# Tuning a minibinder against a PIN domain protein

The target is a PIN domain-containing protein from Chlamydiia, and the sequence used here may be just one domain of it. The site is an exposed strand edge, flanked by helices that offer aromatic and aliphatic side chains along with some charged ones.

Target sequence: MQQTIALFGEAEKGETGALQLIRNVPQLNETLGHPPTESRGIYFAIQFLLFEQEVLYVRVKEEGFSTKDYLKGMKVLLKSKEIPPLSALCLPGVGDARIIDAACPVANAHGALFVTTEQDLYDYLTSLQLPDIE

Starting binder, 79 residues: SPPEVAIVISPNIDPRFKRRILRILREVRRLGLSPVERARALAERFAELAEEFGVPGLGAIADWGDDGVAIRLLLRRAR

Backbone model:
Amino acid sequence: MQQTIALFGEAEKGETGALQLIRNVPQLNETLGHPPTESRGIYFAIQFLLFEQEVLYVRVKEEGFSTKDYLKGMKVLLKSKEIPPLSALCLPGVGDARIIDAACPVANAHGALFVTTEQDLYDYLTSLQLPDIE
Amino acid sequence: SPPEVAIVISPNIDPRFKRRILRILREVRRLGLSPVERARALAERFAELAEEFGVPGLGAIADWGDDGVAIRLLLRRAR
């Protein structure tokens, strides 16, 4: 069964904060252009697409930092009636608790999990001032 | 490019799990392992945590290249 991942990342072109449903690598390139230097979003997208998953790509200006773009995309994910069932949200480069905490209700509304990285999860969890910090 | 460890995790994490996950990340980081070995260590410890407390959708994989199939399987097994 086909799974759809909502993925936030940089791109050469396309409206920031807007959603693009991508089904294959040629479409990714045509819609979002050439990968920006060190873009983790496009790298993740290629991996998902090569392994038979669709990507709902949300362009942000700068991964991990363009909070406004992330929040705009999340608002569309909550409002739009045209969103396919989501298996996961993926926000490479984001350890910022403000962005992650805003993404949680979006994930819950879709019954989706997060796909993150070791470093991003570490950054997030260390920022939370957990009660029993060693 | 060096391998990157991907982690699948539920948005509904009990605060107890956040501390346990952070402790696991720190412990594994201290072992000085390669990224592939670190992902295996994380996957094992996350699976034990998930089984012990019935937490769905917790896992880790190494290196997206050959491991892209693994992330698809993790997403299918998550609830």

The structures and outcomes below are all model predictions, with no experimental testing behind them.

At the start, binder Ile7 and Ile9 pair with target Thr116 and Phe114 through backbone hydrogen bonds. The binder's first helix covers target Leu121, Tyr122 and Leu125, its second meets target Glu118, and its third lies across target Phe44, Phe48 and Phe51. Every swap is in the binder, and each design is compared with the parent sequence, meaning the best one so far.

## The third helix and the paired strand

In terms of predicted binding, changing valine 5 to phenylalanine, valine 69 to proline and arginine 72 to leucine is neither a gain nor a loss, so the parent sequence stays. Binder Phe5 still touches target Glu118 but loses the backbone hydrogen bond, and Pro69 remains against target Phe51. Leu72 gives up arginine's hydrogen bond to target Phe51 and salt bridge to Glu52. New contacts from binder Pro2 and Pro3 may compensate.

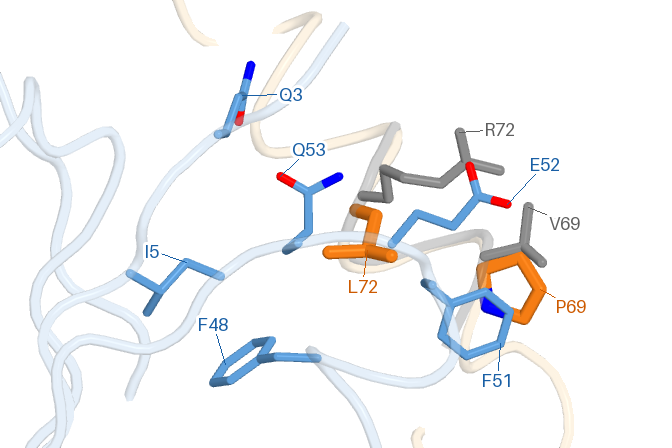
Arginine 72 to leucine and valine 69 to proline near target Phe51, Glu52 and Gln53, with old side chains gray, new ones orange and target residues blue. Dashes in these pictures mark polar contacts in a single prediction; the text follows the consensus of the predictions, so the two can differ.

Swapping arginine 23 to lysine, leucine 42 to arginine and arginine 72 to lysine has a strongly unfavorable effect on modelled binding. Binder position 23 has no lasting target contact either way, and Arg42 meets target Glu118 as leucine did. Lys72 keeps the positive charge, yet loses the salt bridge to target Glu52, while binder Val5 lets go of target Glu118. No single swap can be blamed.

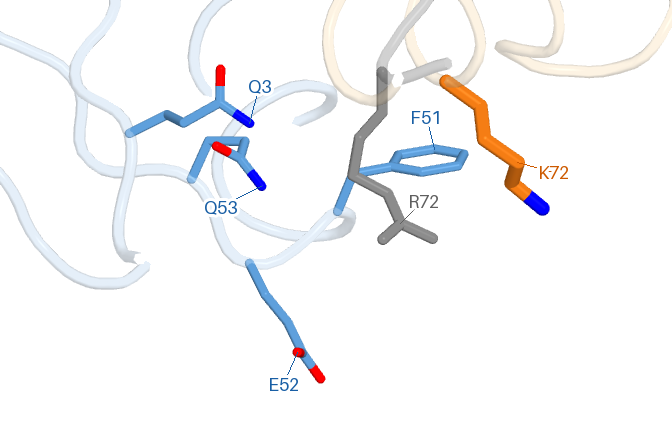
Arginine 72 to lysine beside target Phe51, Glu52 and Gln53.

With isoleucine 9 to phenylalanine, arginine 23 to tyrosine, arginine 38 to tyrosine and arginine 72 to leucine in place, predicted engagement is far worse than for the parent sequence. Binder Phe9 additionally reaches target Thr116 and Tyr124, but the binder shifts and its Ile7 loses packing against target Thr116 and Thr117. Tyr38 replaces a salt bridge to target Glu118 with a hydrogen bond, and neither Tyr23 nor Leu72 holds the target. The larger ring at position 9 may displace the strand, though the swaps are not separated.

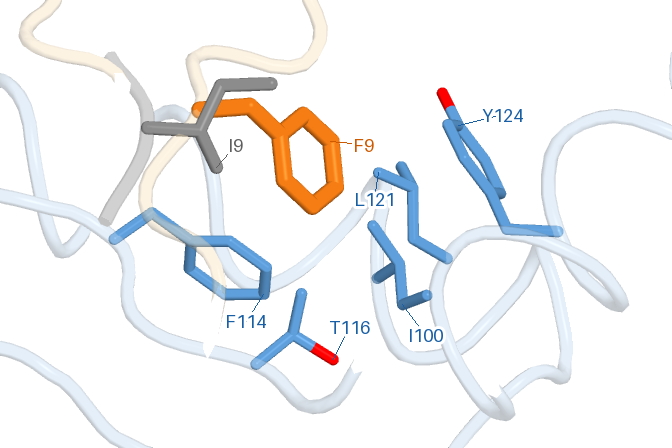
Isoleucine 9 to phenylalanine among target Phe114, Thr116, Leu121 and Tyr124.

The binder bearing alanine 6 to valine is predicted to stick better than the parent sequence, and the swap is carried forward. Alanine only grazes target Thr116 and Thr117, whereas valine rests against target Phe44. Valine's branched side chain suits a strand and adds nonpolar surface beside that ring, which plausibly explains the gain. Binder Arg72 and Arg76 also pick up backbone hydrogen bonds to target Gln3.

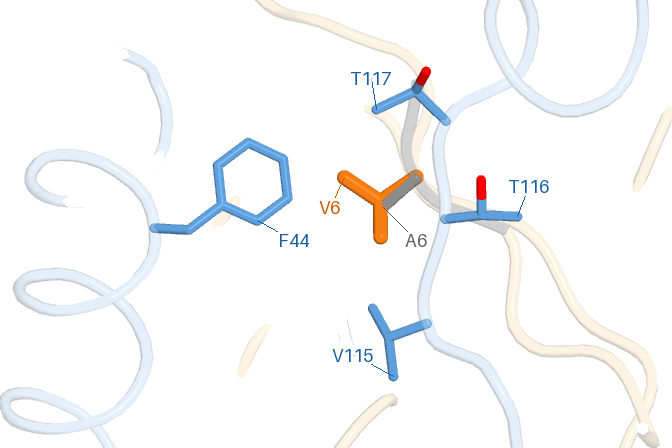
Alanine 6 to valine with target Phe44, Val115, Thr116 and Thr117.

By the model's reckoning, the design with serine 10 to proline, arginine 72 to isoleucine and leucine 75 to isoleucine is a stronger binder, and it becomes the parent sequence. Binder Ile72 trades arginine's polar bonds for packing against target Phe48 and Phe51, while staying beside Gln53. Ile75 keeps target Ala88 and gains Ile5, but leaves Ser87, Leu113 and Val115. Binder Pro10 hardly meets the target, though it may stiffen its loop. Covering the aromatic patch is a plausible benefit, but the credit belongs to the set.

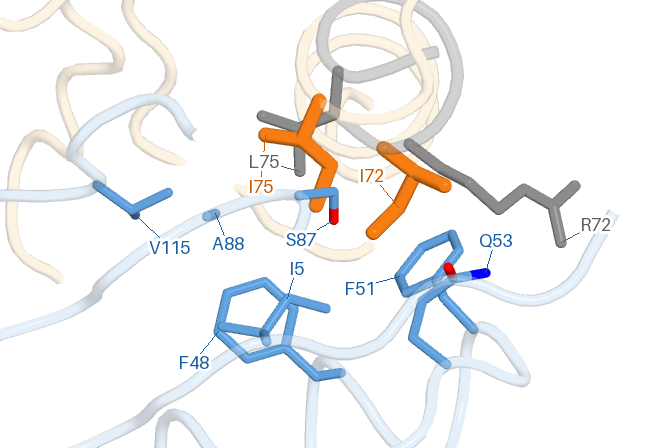
Leucine 75 to isoleucine and arginine 72 to isoleucine near target Ile5, Phe48, Phe51 and Ala88.

## The loops and the strand edge

Glycine 57 to methionine is a predicted regression from the parent sequence. Glycine lightly brushes target Leu113, and methionine finds no stable partner. Binder Pro11 and Ile75 lose target Leu113 and Ile5 respectively, although other contacts appear. Glycine may permit a loop shape that methionine resists.

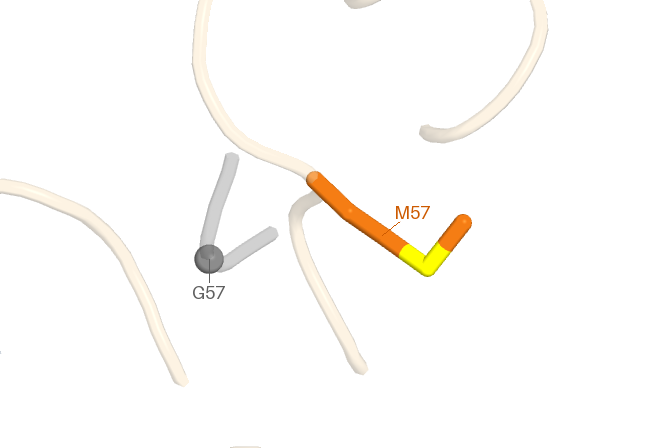
Glycine 57 to methionine, with the old binder overlaid on the new pose and no target residue near enough to draw.

For predicted binding, proline 11 to lysine, isoleucine 21 to methionine and arginine 29 to isoleucine together are a long step backward. In the parent sequence, Pro11 sits against target Ala107, Leu113 and Phe114, Ile21 covers target Leu121 and Leu125, and Arg29 hydrogen-bonds to target Gln119. The variant cannot be placed reliably on the target, so its contacts are unknown.

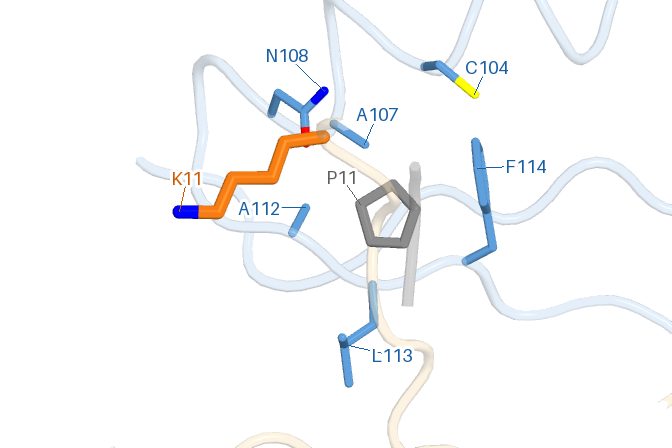
Proline 11 to lysine, overlaid on the earlier pose near target Ala107, Asn108, Leu113 and Phe114.

Changing glutamate 4 to phenylalanine, valine 8 to phenylalanine, isoleucine 9 to methionine and leucine 25 to proline is computed to be very unfavorable for binding. Again, no trustworthy arrangement emerges. Phenylalanine cannot reproduce binder Glu4's salt bridge to target Arg40, and both strand swaps alter side chains at the paired edge. Proline may also disrupt the first helix where binder Leu25 covers target Leu121 and Tyr122.

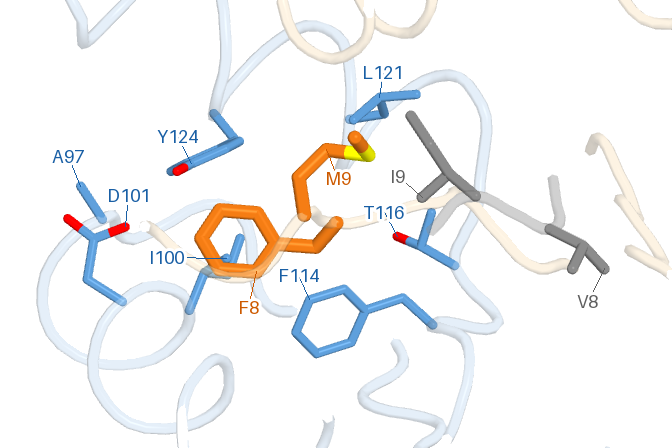
Valine 8 to phenylalanine and isoleucine 9 to methionine, overlaid on the earlier pose near target Ile100, Phe114 and Leu121.

With isoleucine 9 to leucine alone, the target is predicted to be engaged far worse than by the parent sequence. Leucine keeps both the backbone bond to target Phe114 and the contact with Leu121, so the local contacts do not explain the drop. Elsewhere, some packing is gained, while binder Ile7 loses packing with target Thr116, and binder Pro11 with target Leu113.

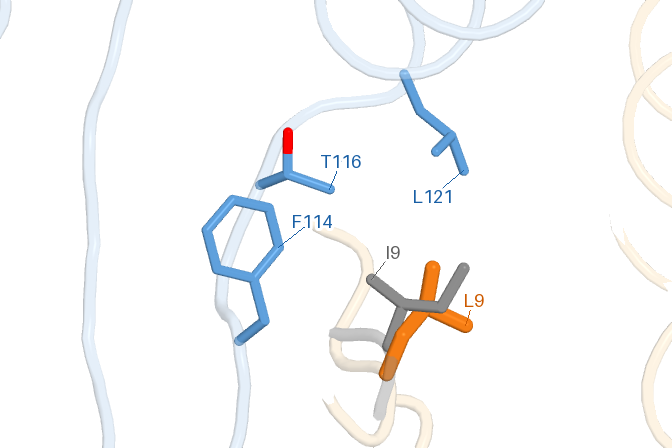
Isoleucine 9 to leucine beside target Phe114, Thr116 and Leu121.

## The flanking helices

The binder bearing glycine 68 to phenylalanine is expected to stick less well than the parent sequence. Where glycine just skims target Phe51, the ring reaches target Tyr43, Phe44 and Gln47. However, binder Ile7 loses packing against target Thr116 and Thr117, and binder Ile9 against target Leu121. Extra bulk on this helix may come at the expense of the strand's fit.

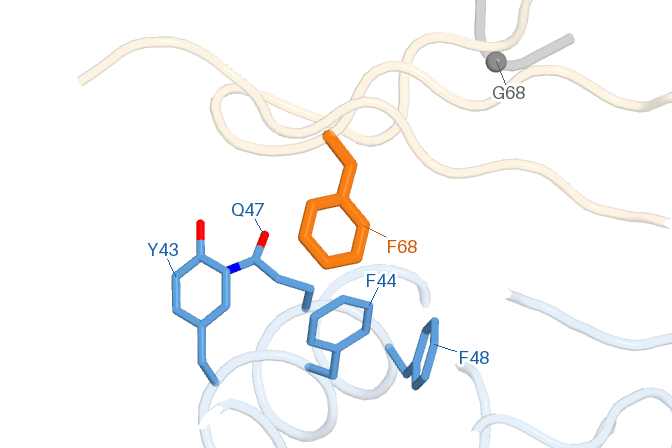
Glycine 68 to phenylalanine near target Tyr43, Phe44 and Gln47, with the old binder overlaid on the new pose.

The model rates the arginine 76 to tyrosine variant a weaker binder than the parent sequence. Arginine lies against target Met1 and hydrogen-bonds to its backbone, while tyrosine makes no lasting contact. A long, flexible donor probably suits this chain end better. Binder Ile7 and Ile9 lose packing here too.

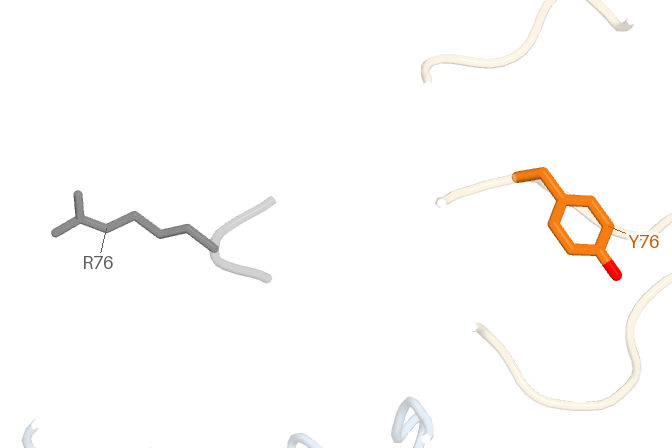
Arginine 76 to tyrosine, with the old binder overlaid on the new pose and no target residue within drawing range.

Arginine 19 to lysine is a regression in modelled binding. Arginine rests against target Ile133, whereas lysine forms a salt bridge with target Asp132. An exposed ion pair competes with water and may not repay the lost packing, which includes binder Trp64 against target Tyr43 and binder Ile72 against target Phe48.

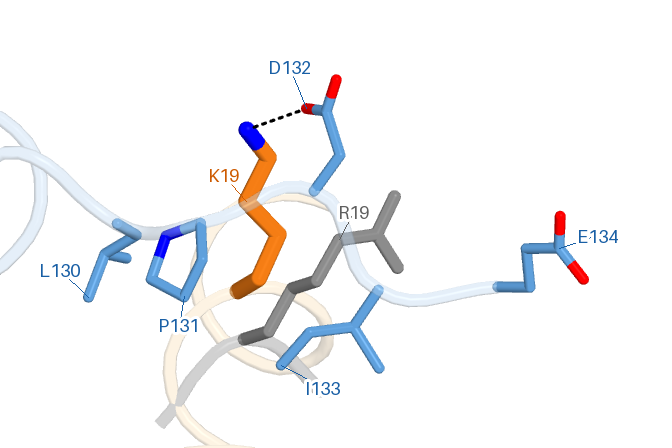
Arginine 19 to lysine near target Leu130, Asp132 and Ile133.

## The strand and its polar borders

In terms of predicted binding, isoleucine 7 to valine, isoleucine 9 to valine and arginine 19 to proline make a step backward. Both valines keep their backbone hydrogen bonds but lose their packing, including that with target Leu121, which suggests they are too short. Binder Pro19 touches target Leu130 and Ile133, but it could strain its helix and share the blame.

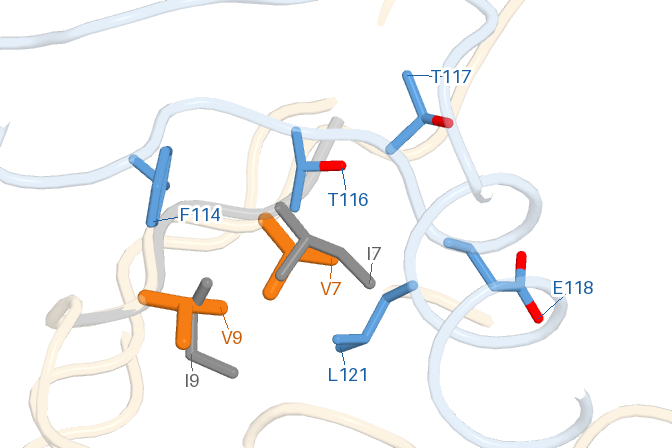
Isoleucine 7 to valine and isoleucine 9 to valine along target Phe114, Thr116, Glu118 and Leu121.

Arginine 29 to lysine has a strongly unfavorable predicted effect on binding. Arginine hydrogen-bonds to target Gln119 and lies against Tyr122, while lysine scarcely reaches Gln119. Since the charge is unchanged, arginine's reach and flat guanidinium group are probably what count, consistent with the poor result of the design containing Ile29.

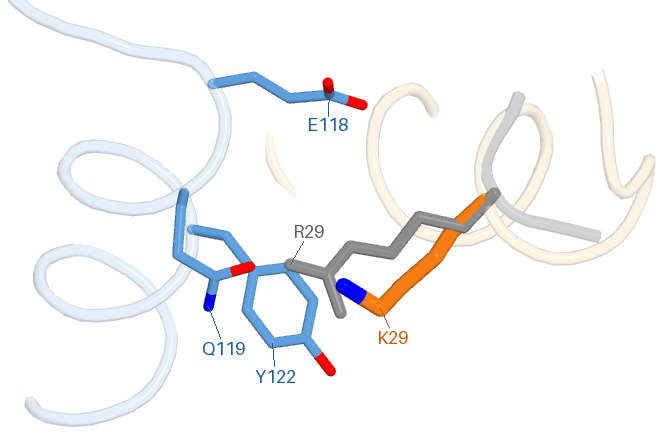
Arginine 29 to lysine beside target Glu118, Gln119 and Tyr122.

With asparagine 12 to aspartate in place, modelled engagement is worse than for the parent sequence. Both residues hydrogen-bond to target Asn108, so that contact does not explain the result. The added charge may be unwelcome, and farther away binder Ile9, Leu22 and Ile72 each lose some packing.

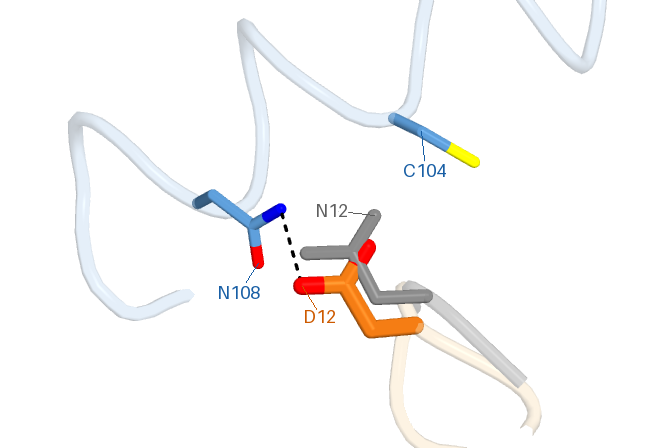
Asparagine 12 to aspartate near target Cys104 and Asn108.

The binder bearing isoleucine 9 to leucine, isoleucine 13 to lysine, valine 69 to alanine and isoleucine 71 to leucine is predicted to stick better, and it becomes the parent sequence. Binder Leu9 now nestles against target Phe114 as well as Leu121, and the smaller Ala69 settles onto target Phe51. Binder Leu71 only grazes target Phe48, and Lys13 has no regular partner. Binder Ile75 regains target Ser87 and Leu113, though Asn12 loses its bond to target Asn108. Leu9 alone fares far worse, so its effect evidently depends on the accompanying swaps.

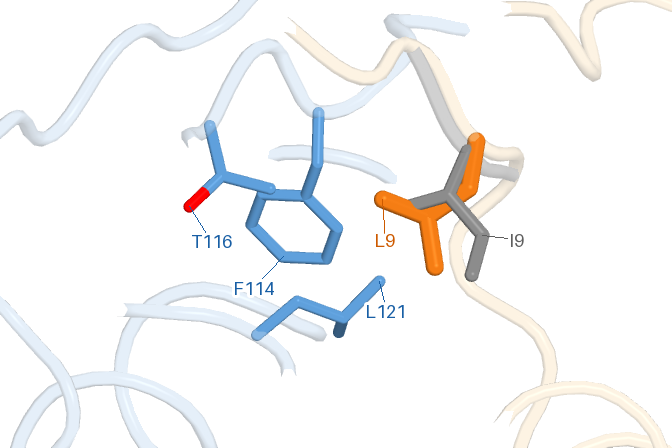
Isoleucine 9 to leucine with target Phe114, Thr116 and Leu121.

By the model's reckoning, the glutamate 4 to aspartate variant is about as good a binder as the parent sequence, which is retained. The shorter side chain loses the salt bridge to target Arg40 and merely brushes Thr117, suggesting that this ion pair contributes little.

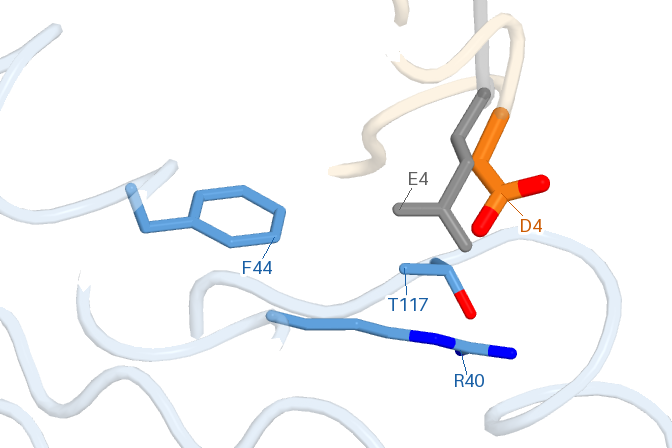
Glutamate 4 to aspartate near target Arg40, Phe44 and Thr117.

## The whole interface

The best design overall is: SPPEVVIVLPPNKDPRFKRRILRILREVRRLGLSPVERARALAERFAELAEEFGVPGLGAIADWGDDGAALILLIRRAR

It carries the new residues Val6, Leu9, Pro10, Lys13, Ala69, Leu71, Ile72 and Ile75. Its predicted binding is far better than that of the starting binder, and its interface is modelled with confidence.

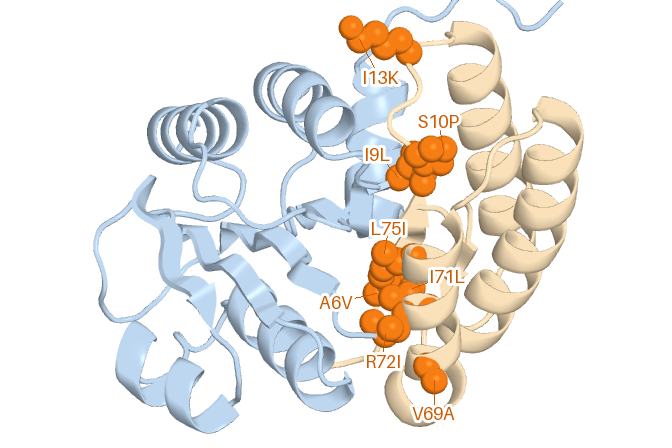
The whole final complex, with the target pale blue, the binder pale orange and side chains that differ from the start as orange spheres.

The predictions favor a binder strand paired with target Phe114 and Thr116, with valine at binder position 6 reaching target Phe44. Binder positions 7 and 9 do best with aliphatic side chains long enough to meet target Leu121: isoleucine at 7, and isoleucine or, in the appropriate background, leucine at 9.

On one flank, they favor nonpolar binder Ile21, Leu22 and Leu25 over target Leu121, Tyr122 and Leu125, with binder Arg29 at target Gln119 and binder Arg38 at target Glu118. On the other, the best design covers the target's aromatic patch with Trp64, a small Ala69 and a branched Ile72, while its Arg76 holds target Met1.

The predictions argue against lysine at binder positions 19 and 29, aspartate at 12, tyrosine at 76, and bulky replacements for Gly57 or Gly68. Designs that put proline in the first helix also fare poorly, though always alongside other swaps. Whenever a swap adds a contact, check what it costs the strand's packing.